The target is methylated-DNA--[protein]-cysteine S-methyltransferase, a DNA repair protein, possibly represented here by a single domain. The binder is a nanobody, numbered sequentially along its chain rather than by an antibody convention.

Target sequence: MKLEGTDFQIKVWNELNKIPSGETKTYKEIAKILGNPKAARAVANACGKNPYPITIPCHRVIRSDGGLGGYSGEGGVEKKRQLLESEKNN

Starting nanobody: QVQLVESGGGSVQPGESLRLSCQASGRTFTLNSMAWYRQAPGKQRELVARISNEGTPLYGDSAWGRFTISRDNTRNTVYLQMTSLNVEDTAVYYCNGLYIDFSNGLEVDEYWGRGTQVTVSS

Modelled complex:
Amino acid sequence: MKLEGTDFQIKVWNELNKIPSGETKTYKEIAKILGNPKAARAVANACGKNPYPITIPCHRVIRSDGGLGGYSGEGGVEKKRQLLESEKNN
Amino acid sequence: QVQLVESGGGSVQPGESLRLSCQASGRTFTLNSMAWYRQAPGKQRELVARISNEGTPLYGDSAWGRFTISRDNTRNTVYLQMTSLNVEDTAVYYCNGLYIDFSNGLEVDEYWGRGTQVTVSS
């Protein structure tokens, strides 16, 4: 089955997959990596459209100010916080 | 070809434990995630737990606090340790696996086992 998405969405989801467990990147950093440093909101929107939470680790992207941003997976931002904490524990 | 084979189901009394296993065969253990779903008679299939290839778990509401998902990539196996079972846990439990090809437009292959019956009755 082929995953449906725009070229930009697919590029974002590929970059998410490169973020190791226990690490994070910011939406701004992802936008910069993709060659459009002003596209942080578009990166956040693409993360929100991730069809396979946890398998594609959208929970590992946060705001530059340290805020978690959103999480479209079940349980919302609180679940995102729990996932990140569990990944930092050995 | 990937085949998922569940084992460990059976009949137990309330309060007892079971450990389910699912072994993937036909390729290396490169599935991006593996999961357990369950379906009780007359109900929709629901996620019990999912685990990424890096070991990050995600639990459904029915499993929280009682079940633990784990995987052993060297054995191509995912486990579900179920404790404090009650009659509402009676269902067929299905193994699920996802492979995502990040190099080719995020093609997704999804695999399902045949299921293993868990029955909790007094």
């Amino acid at each position: 089955m082929k995953l449906e998405g725009t070229d930009f969405q697919i590029k974002v989801w590929n970059e998410l997959n490169k973020i190791p467990s226990g690490e994070t990147k910011t939406y701004k950093e992802i936008a910069k990596i993709l060659g459009n440093p002003k596209a942080a909101r578009a990166v956040a929107n693409a993360c929100g459209k991730n069809p396979y939470p946890i398998t594609i680790p959208c929970h590992r992207v946060i705001r530059s100010d340290g805020g978690l941003g959103g999480y479209s997976g079940e349980g919302g931002v609180e679940k995102k916080r729990q996932l990140l904490e569990s990944e930092k524990n050995n | 070809q990937v085949q998922l084979v569940e084992s460990g189901g059976g009949s137990v009394q309330p309060g007892e434990s079971l450990r389910l296993s699912c072994q993937a065969s036909g390729r290396t253990f490169t599935l991006n995630s593996m999961a357990w779903y369950r379906q009780a008679p007359g109900k929709q299939r629901e996620l019990v737990a999912r685990i990424s290839n890096e070991g990050t778990p995600l639990y459904g509401d029915s499993a929280w606090g009682r079940f633990t998902i784990s995987r052993d990539n060297t054995r191509n196996t995912v486990y579900l340790q179920m404790t404090s079972l009650n009659v509402e846990d009676t269902a067929v439990y299905y193994c699920n696996g996802l492979y995502i090809d990040f190099s080719n437009g995020l093609e997704v292959d999804e695999y399902w086992g045949r299921g293993t019956q868990v029955t909790v009755s007094s």

The site on the target includes the N-terminal residues Met1 to Leu3, a helix bearing Ile10, Trp13, Asn14 and Asn17, and a largely hydrophobic loop from Tyr52 to Ile56. Ser21, Arg60, Lys79, Leu83 and Glu87 also belong to it.

All structures and binding outcomes here are computed; none has been measured. Each mutant is built on and compared with the working design, the best nanobody up to that point.

## Position 32

Binder Asn32, in CDR1, grazes target Thr55. Does mutating Asn32 to Val retain, exceed or fall short of the starting binding?

Prediction: it retains it, and the working design is unchanged. Valine makes no lasting contact, while binder Ile100 picks up target Tyr52. The asparagine probably contributes little.

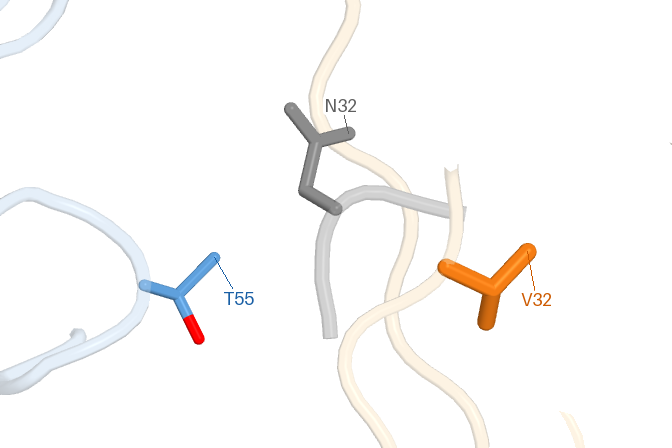
Asn32 to Val near target Thr55, with the old side chain gray, the new one orange and target residues blue. Throughout, dashed lines are the polar contacts of just the one model drawn; the description keeps to bonds found in a majority of the models.

## Position 98

Binder Leu98, in CDR3, rests against target Tyr52. Would Leu98 to Ile count as an affinity-maturing mutation?

Prediction: yes, it matures affinity, and Ile98 is carried forward. Isoleucine keeps the Tyr52 contact, although binder Thr56 loses target Ile54. Branching nearer the backbone may suit the space beside the aromatic ring, but the contacts show no clear cause.

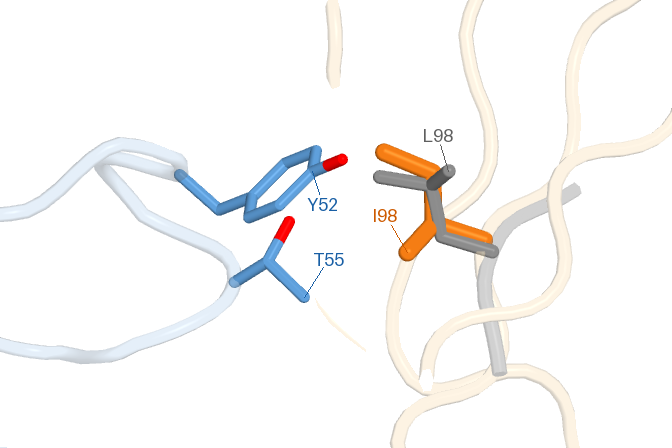
Leu98 to Ile beside target Tyr52 and Thr55.

## Position 57

Binder Pro57, in CDR2, only brushes target Leu83. Is the nanobody a worse binder after Pro57 to Ile?

Prediction: no, it binds better, and Ile57 joins the working design. Contact with Leu83 stays faint, so it does not explain the gain. Removing proline's ring may let the backbone settle more comfortably.

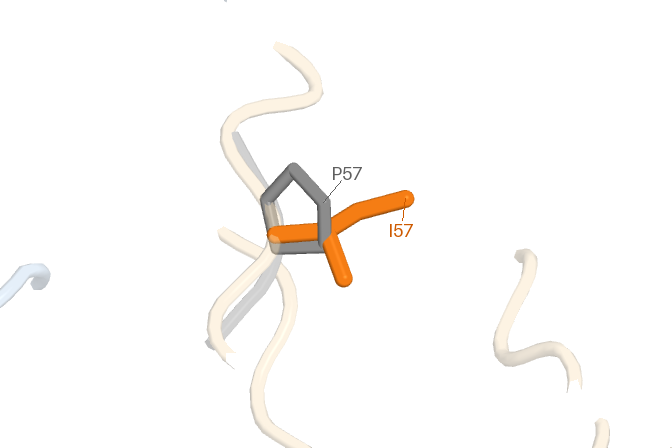
Pro57 to Ile, with no target residue near enough to draw.

## Position 33

Binder Ser33, in CDR1, sits against target Thr55 and hydrogen-bonds to it. How does Ser33 to Tyr affect affinity?

Prediction: affinity falls sharply, and Ser33 stays. The mutant cannot be placed reliably on the target. A bulky ring probably does not fit where serine's small hydroxyl group reaches Thr55.

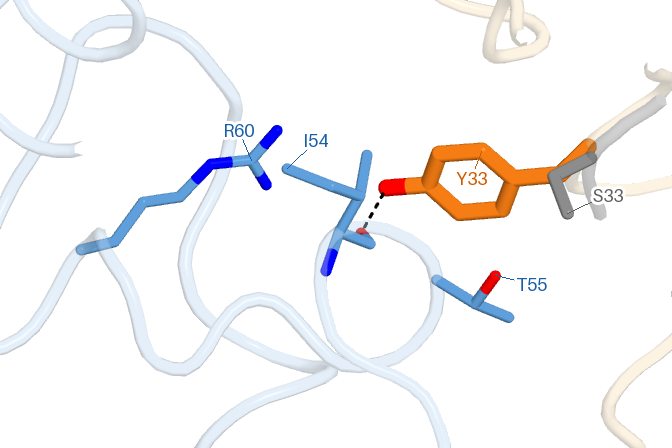
Ser33 to Tyr near target Ile54, Thr55 and Arg60.

## Position 50

Binder Arg50, in CDR2, lies against target Ile54. Does the Arg50 to Val mutant match, exceed or fall short of the working design's binding?

Prediction: it falls short, so Arg50 remains. Valine still meets Ile54, but arginine's long chain may cover that hydrophobic residue more fully.

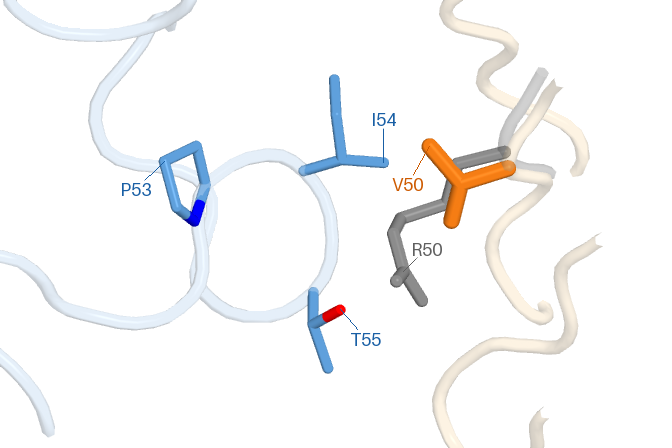
Arg50 to Val beside target Pro53, Ile54 and Thr55.

## Position 52

Binder Ser52, in CDR2, makes only glancing contact with target Ile54. Would Ser52 to Ile mature affinity?

Prediction: no, affinity stays flat, and Ser52 is kept. Isoleucine settles against Ile54, but binder Glu54 loses a hydrogen bond to the backbone of target Ser21. The gain and loss may cancel.

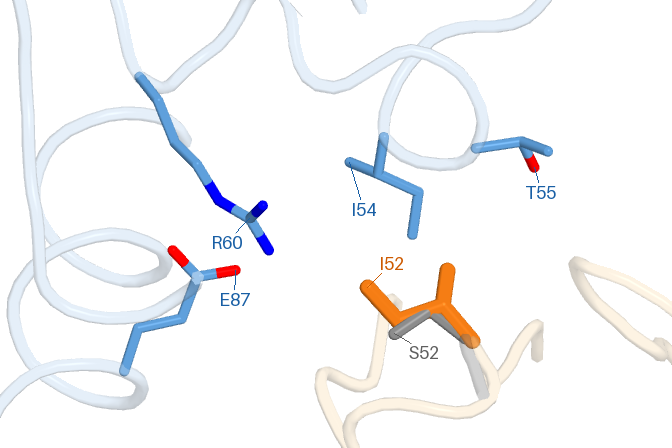
Ser52 to Ile near target Ile54, Thr55, Arg60 and Glu87.

## Positions 108 and 110

In CDR3, binder Val108 forms a backbone-to-backbone hydrogen bond with target Met1 and nestles against Leu3 and Tyr52. Binder Glu110 skims that same tyrosine. Is binding worse after Val108 to Ile together with Glu110 to Gly?

Prediction: yes, it is worse, and neither mutation is kept. Ile108 preserves valine's contacts, while Gly110 has no stable partner. The larger isoleucine might crowd the site, or glycine might loosen the loop; the effects cannot be separated.

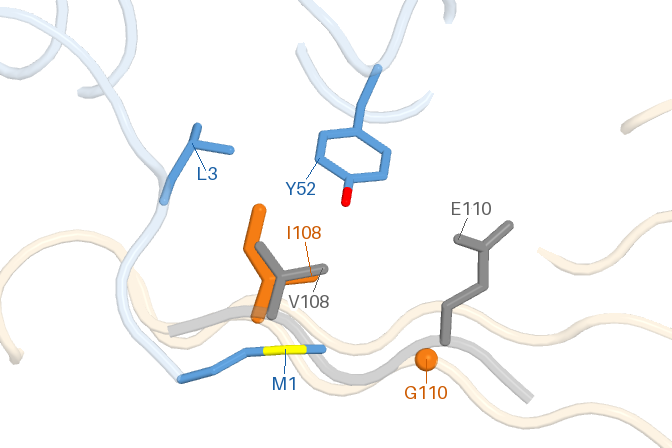
Val108 to Ile and Glu110 to Gly near target Met1, Leu3 and Tyr52.

## Position 57 again

Binder Ile57 lightly touches target Leu83. What does Ile57 to Val do to affinity?

Prediction: it has no discernible effect, and Ile57 stays. Valine touches Leu83 just as lightly. This fits the idea that replacing proline matters more than the length of the branched side chain.

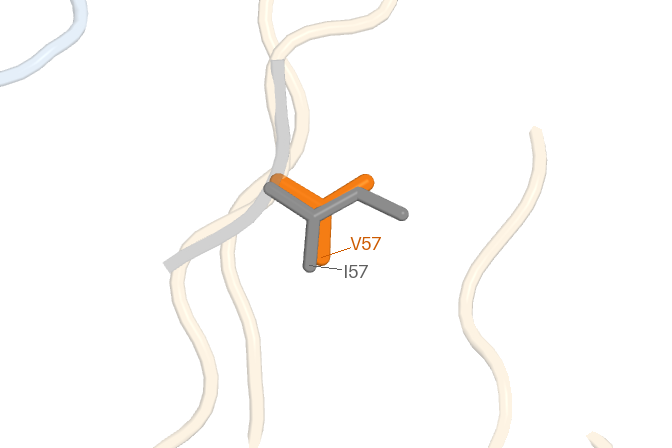
Ile57 to Val, with no target residue within drawing range.

## Position 33 again

Binder Ser33 hydrogen-bonds to target Thr55 at close quarters. Does Ser33 to Arg preserve, improve or weaken binding?

Prediction: it weakens binding greatly and is discarded. As with tyrosine, no trustworthy bound arrangement emerges. Since an aromatic and a flexible charged residue fare alike, their shared bulk is the likely problem.

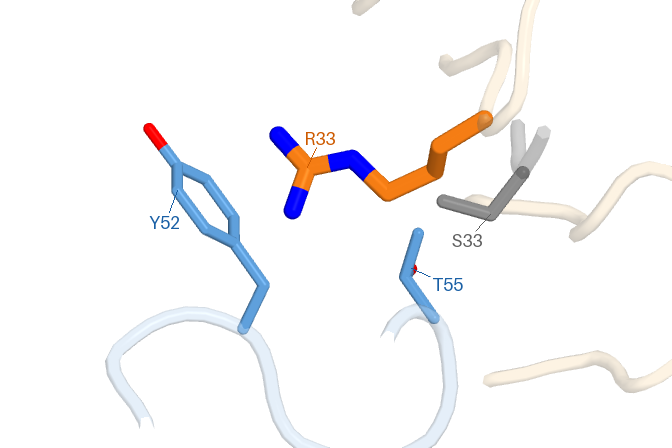
Ser33 to Arg near target Tyr52 and Thr55.

## Position 50 again

Binder Arg50 leans on target Ile54. Would Arg50 to Thr be an affinity-maturing mutation?

Prediction: no, it erodes affinity, and Arg50 stays. Threonine scarcely reaches Ile54. Both short replacements, polar and nonpolar, do worse, suggesting that reach matters, though a role for arginine's charge remains possible.

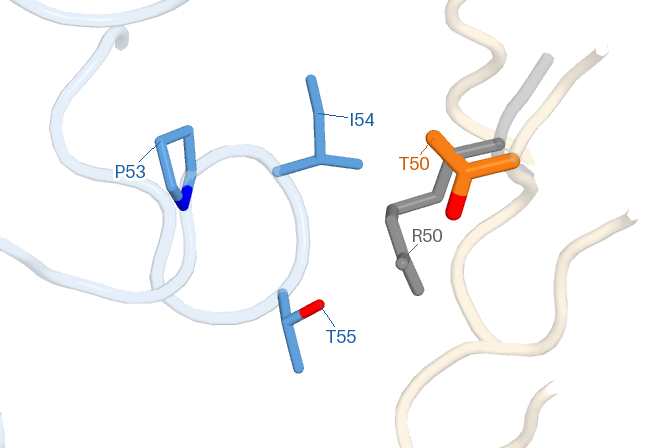
Arg50 to Thr beside target Pro53, Ile54 and Thr55.

## Positions 58 and 102

Binder Leu58, in CDR2, contacts target Ile54 and Lys79, while binder Phe102, in CDR3, lies against target Asn17 and Ile56. Does the nanobody bind worse with Leu58 to Met plus Phe102 to Glu?

Prediction: yes, far worse, and both are dropped. Met58 keeps leucine's partners, but Glu102 loses Ile56 and only grazes target Asn14 and Asn17. Putting a charge in place of a ring beside a hydrophobic residue is the likelier cause, though neither mutation is tested alone.

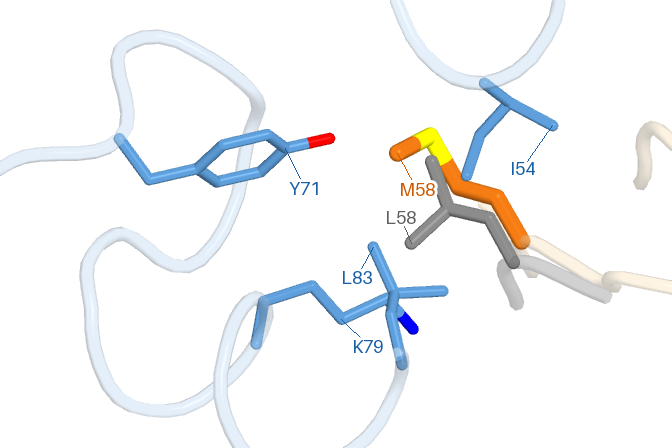
Leu58 to Met near target Ile54, Tyr71, Lys79 and Leu83.

## Positions 56 and 102

Binder Thr56, in CDR2, touches and hydrogen-bonds to target Glu87, and binder Phe102 meets target Asn17 and Ile56. How does affinity respond to Thr56 to Glu with Phe102 to Leu?

Prediction: it drops steeply, and neither is adopted. Glu56 hydrogen-bonds to target Ser21, forms a salt bridge with Arg60 and contacts Ile54, Leu83 and Glu87, bringing like charges together at Glu87. Binder Ile57 gains a backbone hydrogen bond to target Lys79, while binder Glu54 loses its bond to the Ser21 backbone. Leu102 keeps Asn17 but loses Ile56. Charge repulsion, loss of the ring, or both may outweigh the new bonds.

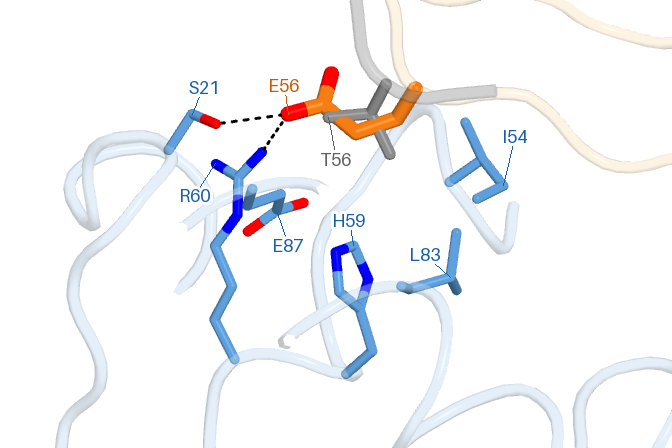
Thr56 to Glu among target Ser21, Ile54, Arg60, Leu83 and Glu87.

## Position 106

Binder Leu106, in CDR3, pairs its backbone with that of target Leu3, and contacts Leu3, Ile10, Trp13 and Asn14. Does the Leu106 to His mutant equal, exceed or trail the working design's binding?

Prediction: it exceeds it, and His106 is carried forward. Histidine keeps the backbone hydrogen bond but rests only against Ile10, so its own contacts do not explain the gain. Binder Phe102 afterwards also reaches target Leu3, Trp13 and Asn14, hinting that it takes over space leucine has vacated.

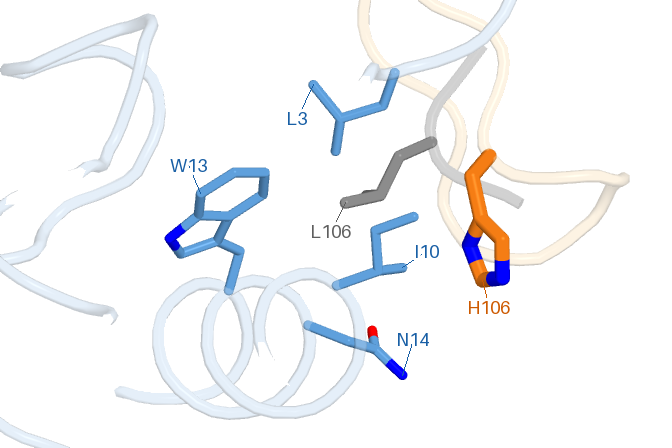
Leu106 to His beside target Leu3, Ile10, Trp13 and Asn14.

## Position 110

Binder Glu110 makes marginal contact with target Tyr52. Would Glu110 to Met mature affinity?

Prediction: no, affinity is about level, and Glu110 remains. Methionine does lie against the tyrosine ring, but the contact may be too peripheral to matter.

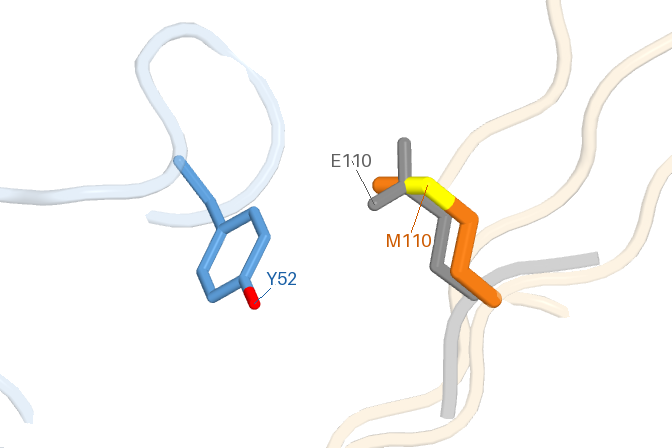
Glu110 to Met beside target Tyr52.

## Positions 102 and 105

Binder Phe102 now contacts target Leu3, Trp13, Asn14, Asn17 and Ile56, and binder Gly105, also in CDR3, makes a backbone hydrogen bond to target Lys2. Is binding worse after Phe102 to Pro and Gly105 to Gln?

Prediction: yes, much worse, and both are set aside. The mutant's position on the target becomes uncertain. Proline removes the aromatic ring and constrains the backbone, while glutamine may resist a turn that glycine allows. Either could disrupt the loop.

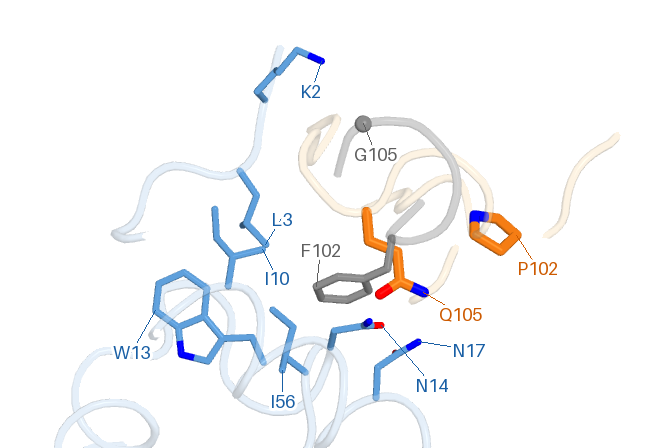
Phe102 to Pro and Gly105 to Gln, laid onto the earlier design's pose near target Lys2, Leu3, Trp13, Asn14, Asn17 and Ile56.

## Position 59

Binder Tyr59, in CDR2, has no persistent contact with the target. What is the effect of Tyr59 to Val on affinity?

Prediction: none is discernible, and Tyr59 stays. Valine merely brushes target Lys79, suggesting that this side chain lies outside the main interface.

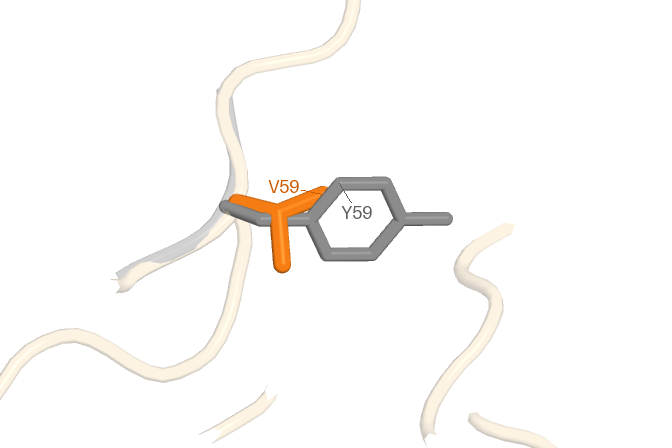
Tyr59 to Val, with no target residue close enough to show.

## Positions 29 and 100

Binder Phe29, in CDR1, makes no regular target contact, while binder Ile100, in CDR3, sits against target Tyr52, Thr55 and Ile56. Does combining Phe29 to Ser with Ile100 to Leu retain, exceed or fall short of the working design's binding?

Prediction: it exceeds it, and both mutations are kept. Ser29 likewise has no partner, and Leu100 holds Thr55 and Ile56 while giving up Tyr52. Leucine may fit the target loop better, or serine may act indirectly through CDR1; neither can be credited alone.

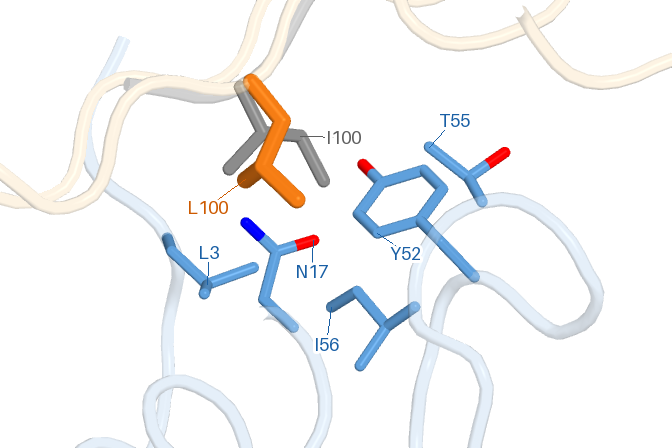
Ile100 to Leu near target Leu3, Asn17, Tyr52, Thr55 and Ile56.

## What the target wants

The best design overall carries Phe29 to Ser, Pro57 to Ile, Leu98 to Ile, Ile100 to Leu and Leu106 to His. It is predicted to bind far better than the start, with a confidently modelled interface.

Final nanobody: QVQLVESGGGSVQPGESLRLSCQASGRTSTLNSMAWYRQAPGKQRELVARISNEGTILYGDSAWGRFTISRDNTRNTVYLQMTSLNVEDTAVYYCNGIYLDFSNGHEVDEYWGRGTQVTVSS

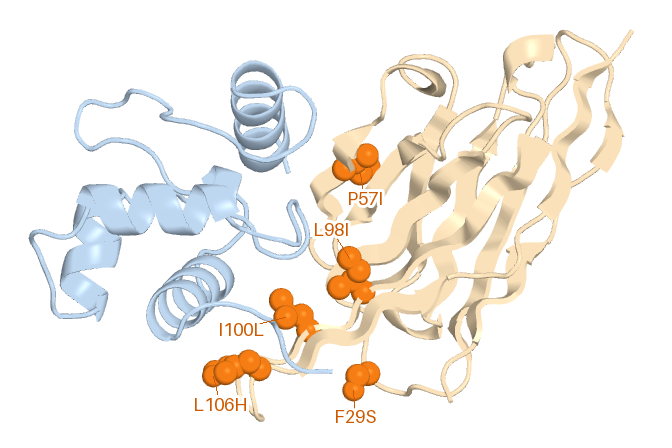
The whole final complex, with the target pale blue, the binder pale orange and side chains that differ from the start as orange spheres.

The predictions favor covering the target's Tyr52 to Ile56 loop with aliphatic side chains: binder Leu58, Ile98, Leu100 and Val108. Binder His106 and Val108 hold the target's N-terminus through backbone hydrogen bonds, joined by a bond from binder Asp109 to the Met1 backbone. Phe102 lies against the target helix, and every mutant lacking it fares far worse, though always with a second mutation.

They also favor a small serine at binder position 33, a long arginine at 50, and a branched residue over proline at 57. Binder Glu54 forms a salt bridge with target Arg60, and binder Thr56 hydrogen-bonds to Arg60 and Glu87 without adding charge.

The predictions argue against bulk at 33, short side chains at 50 and, less certainly, an acid at 56 or the loss of the ring at 102. Extra hydrophobic contact at 52 or 110 brings no computed gain.